Engineer: The target is RelE, an addiction module toxin from Cyanophyceae, and the binder is an antibody Fv, numbered sequentially along each chain.

Target sequence: MKRPVVLTPQTEQDLEKIYDWYEQRNKGLGSEFIRIIDANLSQIQRYPGAHPVVRKNIRRKIIRRFPYALFYIITETQIVIIACLHLKQDLQQQSRLQ

Starting Fv: VH: EVQLVESGGGLVQPGKSLKLSCEASGFKLGDFRMHWVRQAPGRGLESVAYISFDGDEKKYADAVKGRFTVSRDNAKNLLFLQMNILKSEDTAMYYCARQRFSTLYWGQGTMVTVSS VL: DIQMTQSPSSLPASLGDRVTINCQASQDTRRRVNWYQQKPGKAPKLLIYYAEILADGVPSRFSGSGSGRDSSFTISSLESEDIGSYYCQQSPDYFLTFGPGTKLEIK

Folding the sequences together gives this model.
Amino acid sequence: MKRPVVLTPQTEQDLEKIYDWYEQRNKGLGSEFIRIIDANLSQIQRYPGAHPVVRKNIRRKIIRRFPYALFYIITETQIVIIACLHLKQDLQQQSRLQ
Amino acid sequence: EVQLVESGGGLVQPGKSLKLSCEASGFKLGDFRMHWVRQAPGRGLESVAYISFDGDEKKYADAVKGRFTVSRDNAKNLLFLQMNILKSEDTAMYYCARQRFSTLYWGQGTMVTVSS
Amino acid sequence: DIQMTQSPSSLPASLGDRVTINCQASQDTRRRVNWYQQKPGKAPKLLIYYAEILADGVPSRFSGSGSGRDSSFTISSLESEDIGSYYCQQSPDYFLTFGPGTKLEIK
Repeated sequence: MKRPVVLTPQTEQDLEKIYDWYEQRNKGLGSEFIRIIDANLSQIQRYPGAHPVVRKNIRRKIIRRFPYALFYIITETQIVIIACLHLKQDLQQQSRLQ
Repeated sequence: EVQLVESGGGLVQPGKSLKLSCEASGFKLGDFRMHWVRQAPGRGLESVAYISFDGDEKKYADAVKGRFTVSRDNAKNLLFLQMNILKSEDTAMYYCARQRFSTLYWGQGTMVTVSS
Repeated sequence: DIQMTQSPSSLPASLGDRVTINCQASQDTRRRVNWYQQKPGKAPKLLIYYAEILADGVPSRFSGSGSGRDSSFTISSLESEDIGSYYCQQSPDYFLTFGPGTKLEIK
């Protein structure tokens, strides 16, 4: 039985800000970003252990076509997406990954 | 399996109270914003109430403000709608809905009929 | 408060027809408009989100578009299982706002 994938409130805000930023530049680009995010969430749900641990129990999946990564943890009952961050952000300076 | 199951509906007289429950299974309720949405027979969908993850923010349709209260017990995976001073126009199927950022997952509803 | 309208309110159509339903909001939607299908006696089902993305398992004959205050939903070739009601939806500040609905019926 697959674990449900859930997003933290901050991750939802991350995705909304990125969506708005891309839609302001090119109509439809934000929608393409969301489509790619959903595909990556499905891949994480199918293969939750396939992506590298980058800090403590936090795993990172790099998103193709966009310079972002999804950060997540696996619990007994669910997969929690805790951030979506730009690849140029310094991981050690991100308090949200503590 | 993700499920939302509403209960507590029924026939009630105007002016009386009713409390609806929504039980979540297959996920932790506390990870989601939750909603109550109603649909009067033959009518469209109408949002009734919203509650944030921890219950610190609540919003209501104008038609129910002061009469309805949404609440949640995240430890028990339960969402509630307390409906006071019921009116005939409150007659509807009541759905609970789980919000995943902009989209909704719906329960099957519980019918509330307010009639003398 | 965001208000949404839908047109038409009732839409009789024949199998194979191209069907378009329009939705207008009182403010710029920023293309954050979803579309739901509701069959009689059933809970609503998500079809389209973020104006144009098909939900999983939704046939490619369904599509959506939108710009500014205006959004539209199209079925390219109507099938009998498409009978039901259709609602556009937004959630500004997380409170849900639905269009009034469009009943789609076979002539």

Where is the site?

Analyst: It spans helical target residues from P9 to E23 and S31 to D38, strand residues V5 to L7 and V80, and nearby loops. All structures and binding changes here are computational predictions, not observations.

Engineer: What does light-chain I53L do?

Analyst: This CDR-L2 isoleucine rests against target S31, I34 and R35. The mutant ranks better and becomes the baseline. Leucine keeps the same neighbors, so its different branching may simply fit them more comfortably.

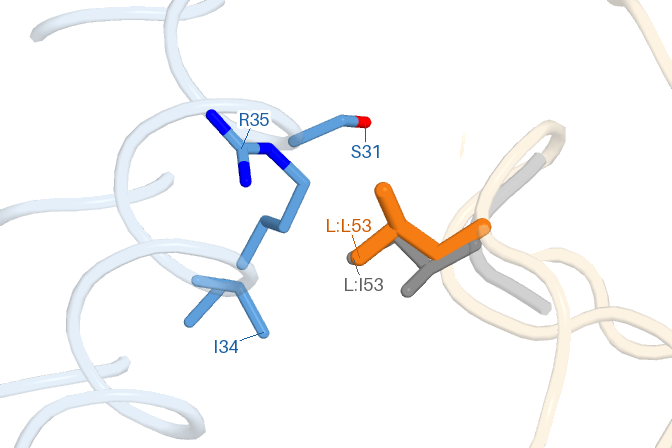
Light-chain I53L by target S31, I34 and R35, with the old side chain gray, the new one orange and target residues blue. Only one of the repeated predictions is pictured each time, with dashes for its possible hydrogen bonds; the text follows the consensus of the predictions, so the two can differ.

Engineer: And heavy-chain K28Y, in CDR-H1?

Analyst: The lysine lies against target Q78. Predicted affinity falls, so lysine stays. Tyrosine only grazes Q78, perhaps because a rigid ring cannot follow that loop as a flexible chain can.

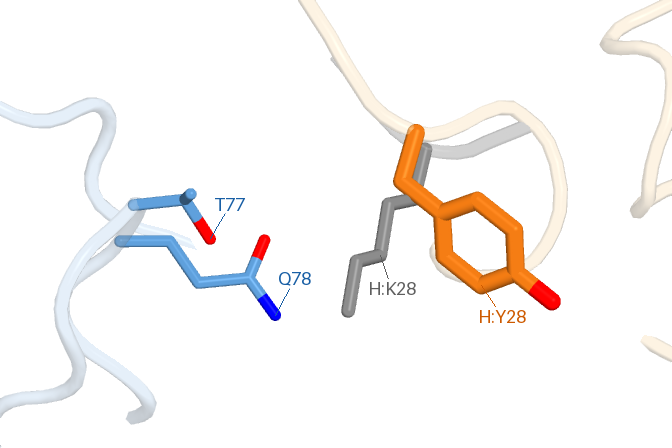
Heavy-chain K28Y near target T77 and Q78.

Engineer: How about heavy-chain R33Y?

Analyst: This CDR-H1 arginine forms a salt bridge with target E12. The substitution is predicted to destabilize the complex greatly and is dropped. The mutant cannot be placed reliably, but losing the charge that pairs with E12 is a likely cause.

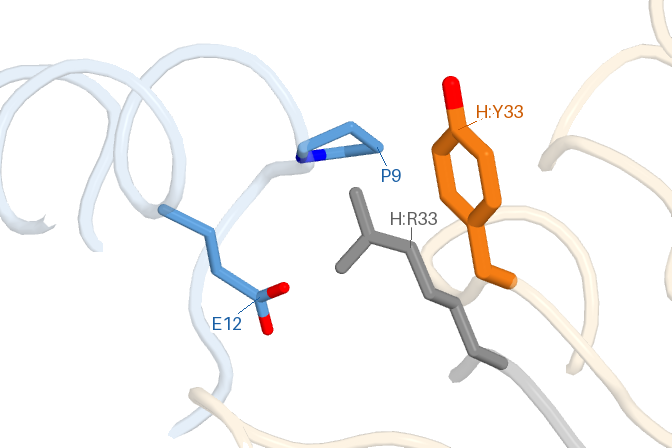
Heavy-chain R33Y near target P9 and E12.

Engineer: What about heavy-chain F53I with light-chain L53R?

Analyst: The CDR-H2 phenylalanine contacts target P9, and the leucine meets target S31, I34 and R35. The pair ranks far worse and is discarded. Its binding geometry is uncertain. Removing the ring from P9 or putting a positive charge near R35 could each be responsible.

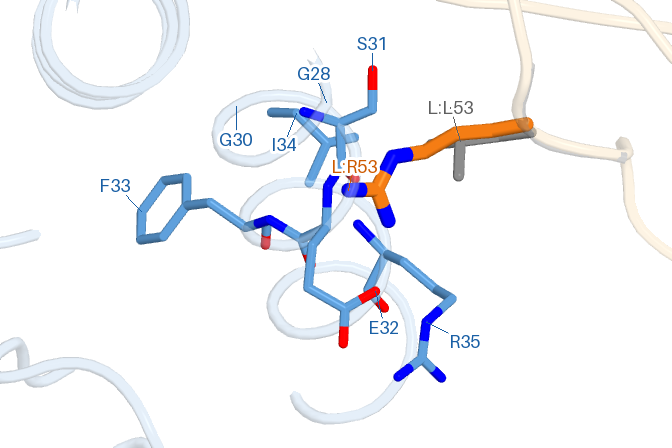
Light-chain L53R near target S31, I34 and R35.

Engineer: And light-chain R31H with R32I, both in CDR-L1?

Analyst: Light-chain R31 pairs with target E23, touches K27 and makes a backbone hydrogen bond to Y19. Light-chain R32 pairs with target D20, touches Y19 and hydrogen-bonds to the E16 backbone. The predicted loss is large, so both arginines remain. No dependable structure emerges. Stripping positive charge from an acidic helix face probably hurts, though the substitutions cannot be judged separately.

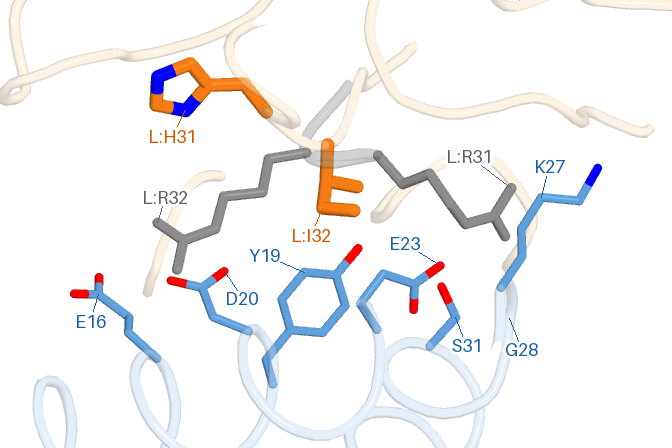
Light-chain R31H and R32I near target E16, Y19, D20 and E23.

Engineer: What does light-chain L53K do?

Analyst: It replaces the leucine against target S31, I34 and R35. Predicted affinity falls sharply, and leucine stays. The mutant's placement is unclear, but lysine plausibly suits neither the nonpolar I34 nor the positive R35.

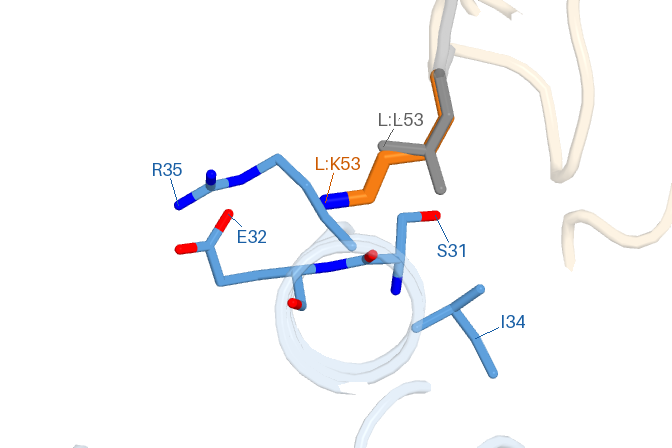
Light-chain L53K near target S31, I34 and R35.

Engineer: And light-chain R32K?

Analyst: The arginine bridges to target D20, leans on Y19 and bonds to the E16 backbone. This is a predicted gain, and the new baseline. Lysine keeps the Y19 contact and forms salt bridges with both E16 and D20. That extra pairing seems to outweigh losing the backbone bond and a hydrogen bond from light-chain Y94 to target E16.

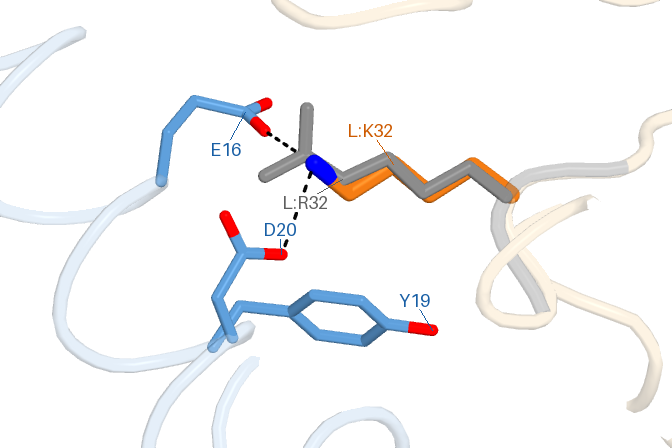
Light-chain R32K with target E16, Y19 and D20.

Engineer: How does light-chain L53M fare?

Analyst: The leucine sits against target S31, I34 and R35. The mutant ranks far worse and is set aside. Methionine keeps S31 and R35 but loses I34. Elsewhere, light-chain R30 settles against target D20, while light-chain R31 comes close to the like-charged target K27. Being hydrophobic is apparently not enough here, and reaching I34 may matter.

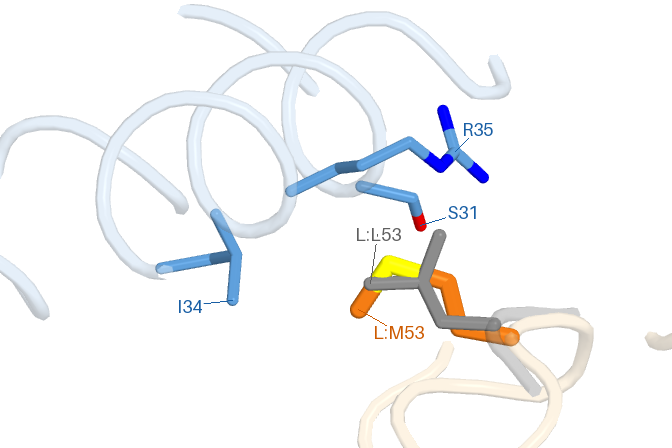
Light-chain L53M with target S31, I34 and R35.

Engineer: What about light-chain R31Q?

Analyst: That arginine pairs with target E23 and contacts Y19 and K27. The substitution is predicted to destabilize the complex severely, so it is not kept. The geometry is unresolved, but glutamine, although polar, has no charge to offer E23.

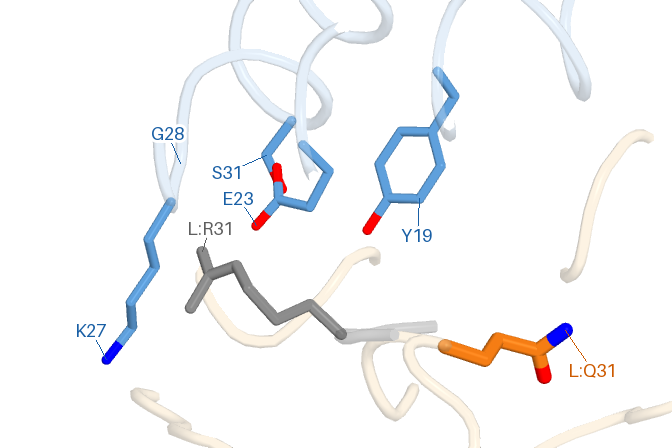
Light-chain R31Q near target Y19, E23 and K27.

Engineer: And next door, light-chain R30T?

Analyst: This arginine has a salt bridge with target D20 and a backbone hydrogen bond to Y19. Predicted affinity falls, and the baseline stands. Threonine retains the hydrogen bond but not the salt bridge, the probable cost. Light-chain L53 also loses touch with target S31.

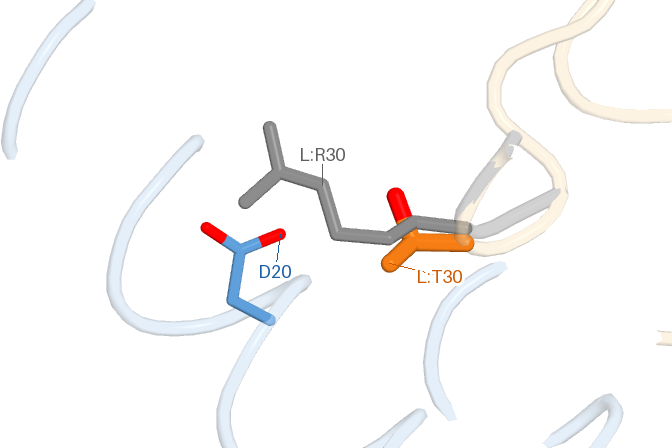
Light-chain R30T near target D20.

Engineer: What happens with light-chain Y50L?

Analyst: This CDR-L2 tyrosine lies against target Y19 and I34, hydrogen-bonds to E16 and makes a backbone hydrogen bond to S31. The result is a large predicted loss, so tyrosine stays. Leucine preserves everything listed except the E16 bond, which suggests that the hydroxyl matters, perhaps along with the ring's broad surface.

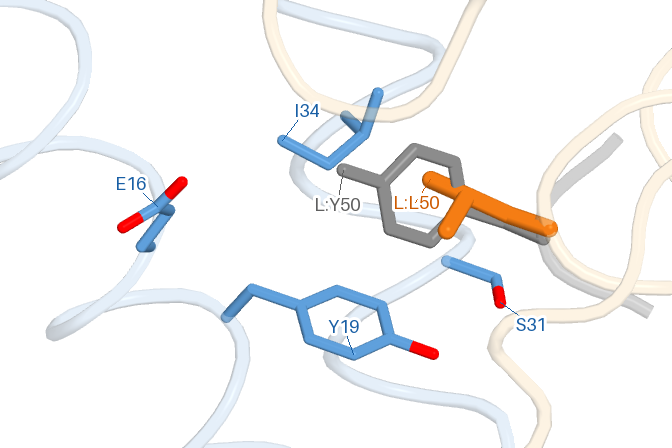
Light-chain Y50L with target E16, Y19, S31 and I34.

Engineer: And heavy-chain R100I with light-chain R31Y?

Analyst: The first arginine, in CDR-H3, only brushes target L41. The second pairs with target E23 and contacts Y19 and K27. The mutant ranks far worse and is dropped. It has no trustworthy structure. Losing the E23 pairing is a plausible cause, but this mutant cannot apportion the blame.

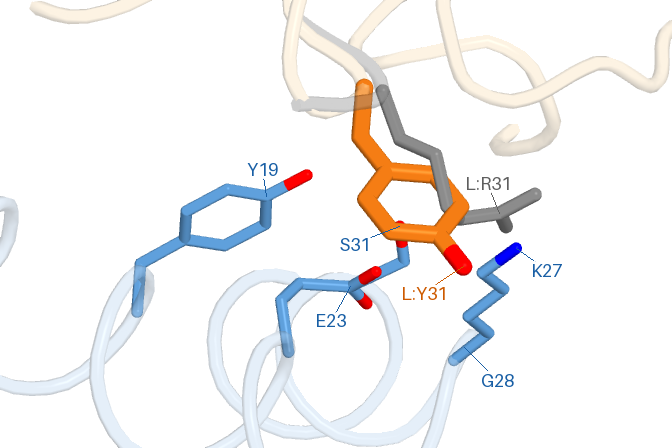
Light-chain R31Y near target Y19, E23 and K27.

Engineer: What about heavy-chain F53W with heavy-chain R100D?

Analyst: The phenylalanine meets target P9, and the arginine skims target L41. Predicted affinity is about unchanged, and the baseline stays. Tryptophan still covers P9, while aspartate finds no lasting partner. Both positions may be tolerant, or opposing effects may cancel.

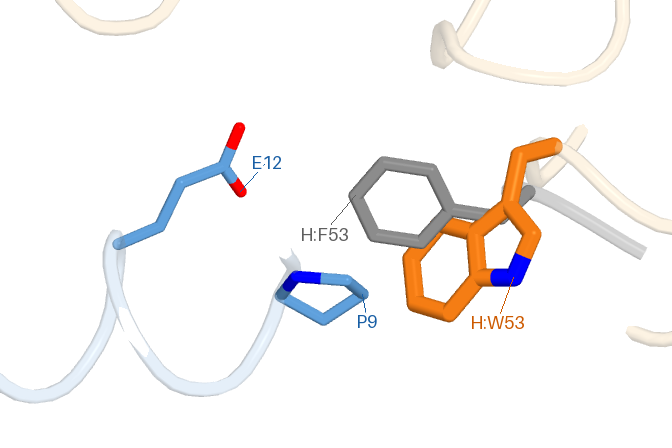
Heavy-chain F53W with target P9 and E12.

Engineer: And heavy-chain D31Y with heavy-chain F53Y?

Analyst: The CDR-H1 aspartate touches target V6 and hydrogen-bonds to Q78, and the phenylalanine rests on target P9. Together the substitutions are predicted to stabilize the complex, and both enter the baseline. Heavy-chain Y31 spreads across target V6, Q78 and V80, while heavy-chain Y53 keeps P9. Covering the valines with a ring may help, but neither substitution can be credited alone.

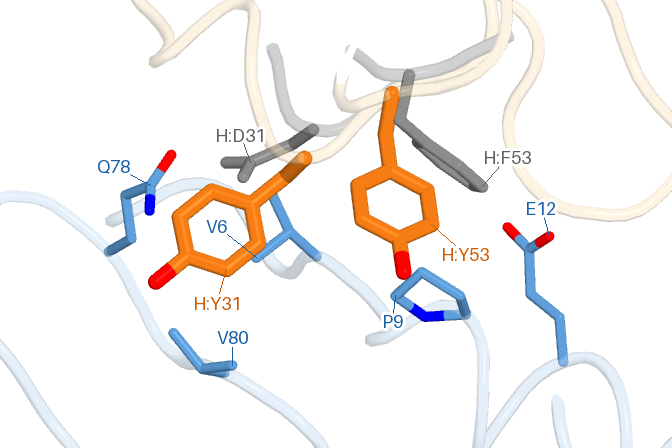
Heavy-chain D31Y and F53Y with target V6, P9, E12, Q78 and V80.

Engineer: What does light-chain R31Y do by itself?

Analyst: It replaces the arginine that pairs with target E23 and contacts Y19 and K27. Predicted affinity falls steeply, so arginine remains. The complex cannot be modelled with confidence. As with glutamine, the missing positive charge is the likely reason, and this substitution could account for the earlier result with heavy-chain R100I.

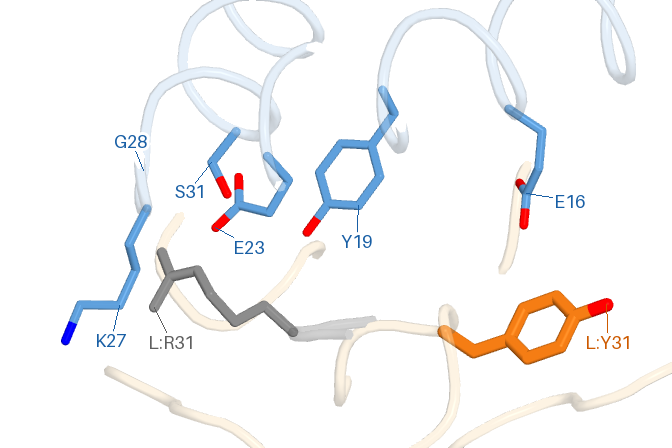
Light-chain R31Y near target E16, Y19, E23 and K27.

Engineer: And heavy-chain F101L, in CDR-H3?

Analyst: The phenylalanine contacts target L15. The mutant ranks better and becomes the baseline. Leucine nestles among target L7, E12, L15 and E16, with a backbone hydrogen bond to E12, and heavy-chain R100 now reaches target L7. The smaller side chain may let the loop sit closer.

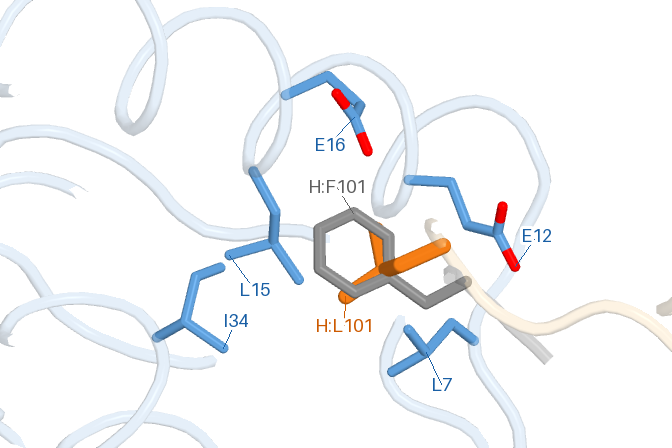
Heavy-chain F101L with target L7, E12, L15 and E16.

Engineer: Which design comes out best overall?

Analyst: The one carrying light-chain I53L and R32K with heavy-chain D31Y, F53Y and F101L. It ranks far better than the start, and its interface is predicted with confidence.

Final Fv: VH: EVQLVESGGGLVQPGKSLKLSCEASGFKLGYFRMHWVRQAPGRGLESVAYISYDGDEKKYADAVKGRFTVSRDNAKNLLFLQMNILKSEDTAMYYCARQRLSTLYWGQGTMVTVSS VL: DIQMTQSPSSLPASLGDRVTINCQASQDTRRKVNWYQQKPGKAPKLLIYYAELLADGVPSRFSGSGSGRDSSFTISSLESEDIGSYYCQQSPDYFLTFGPGTKLEIK

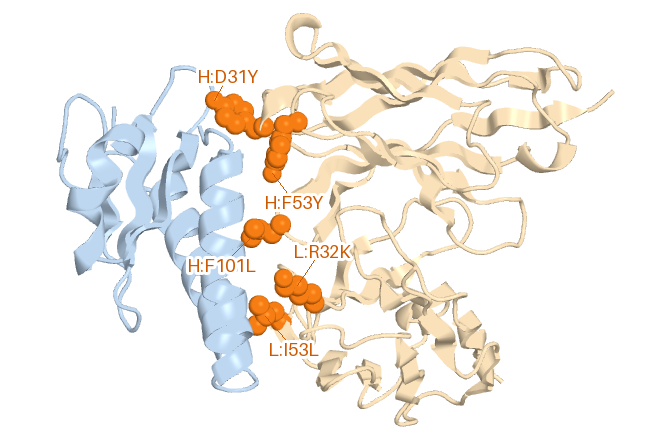
The final complex, with the target pale blue, the binder pale orange and side chains that differ from the start as orange spheres.

Engineer: So what does this target want from a binder?

Analyst: The predictions favor positive side chains along its acidic helix: heavy-chain R33 for target E12, light-chain K32 for E16 and D20, light-chain R30 for D20, and light-chain R31 for E23.

On nonpolar patches they favor a close fit, with heavy-chain L101 by target L7 and L15, and light-chain L53 by target I34. Light-chain Y50 supplies both a ring for target Y19 and a hydroxyl for E16. Heavy-chain Y31 and Y53, over the target's valines and P9, are supported only as a pair.

They disfavor neutralizing those salt bridges, putting lysine or methionine at light-chain 53, trading light-chain Y50 for leucine, and replacing heavy-chain K28 with tyrosine beside target Q78.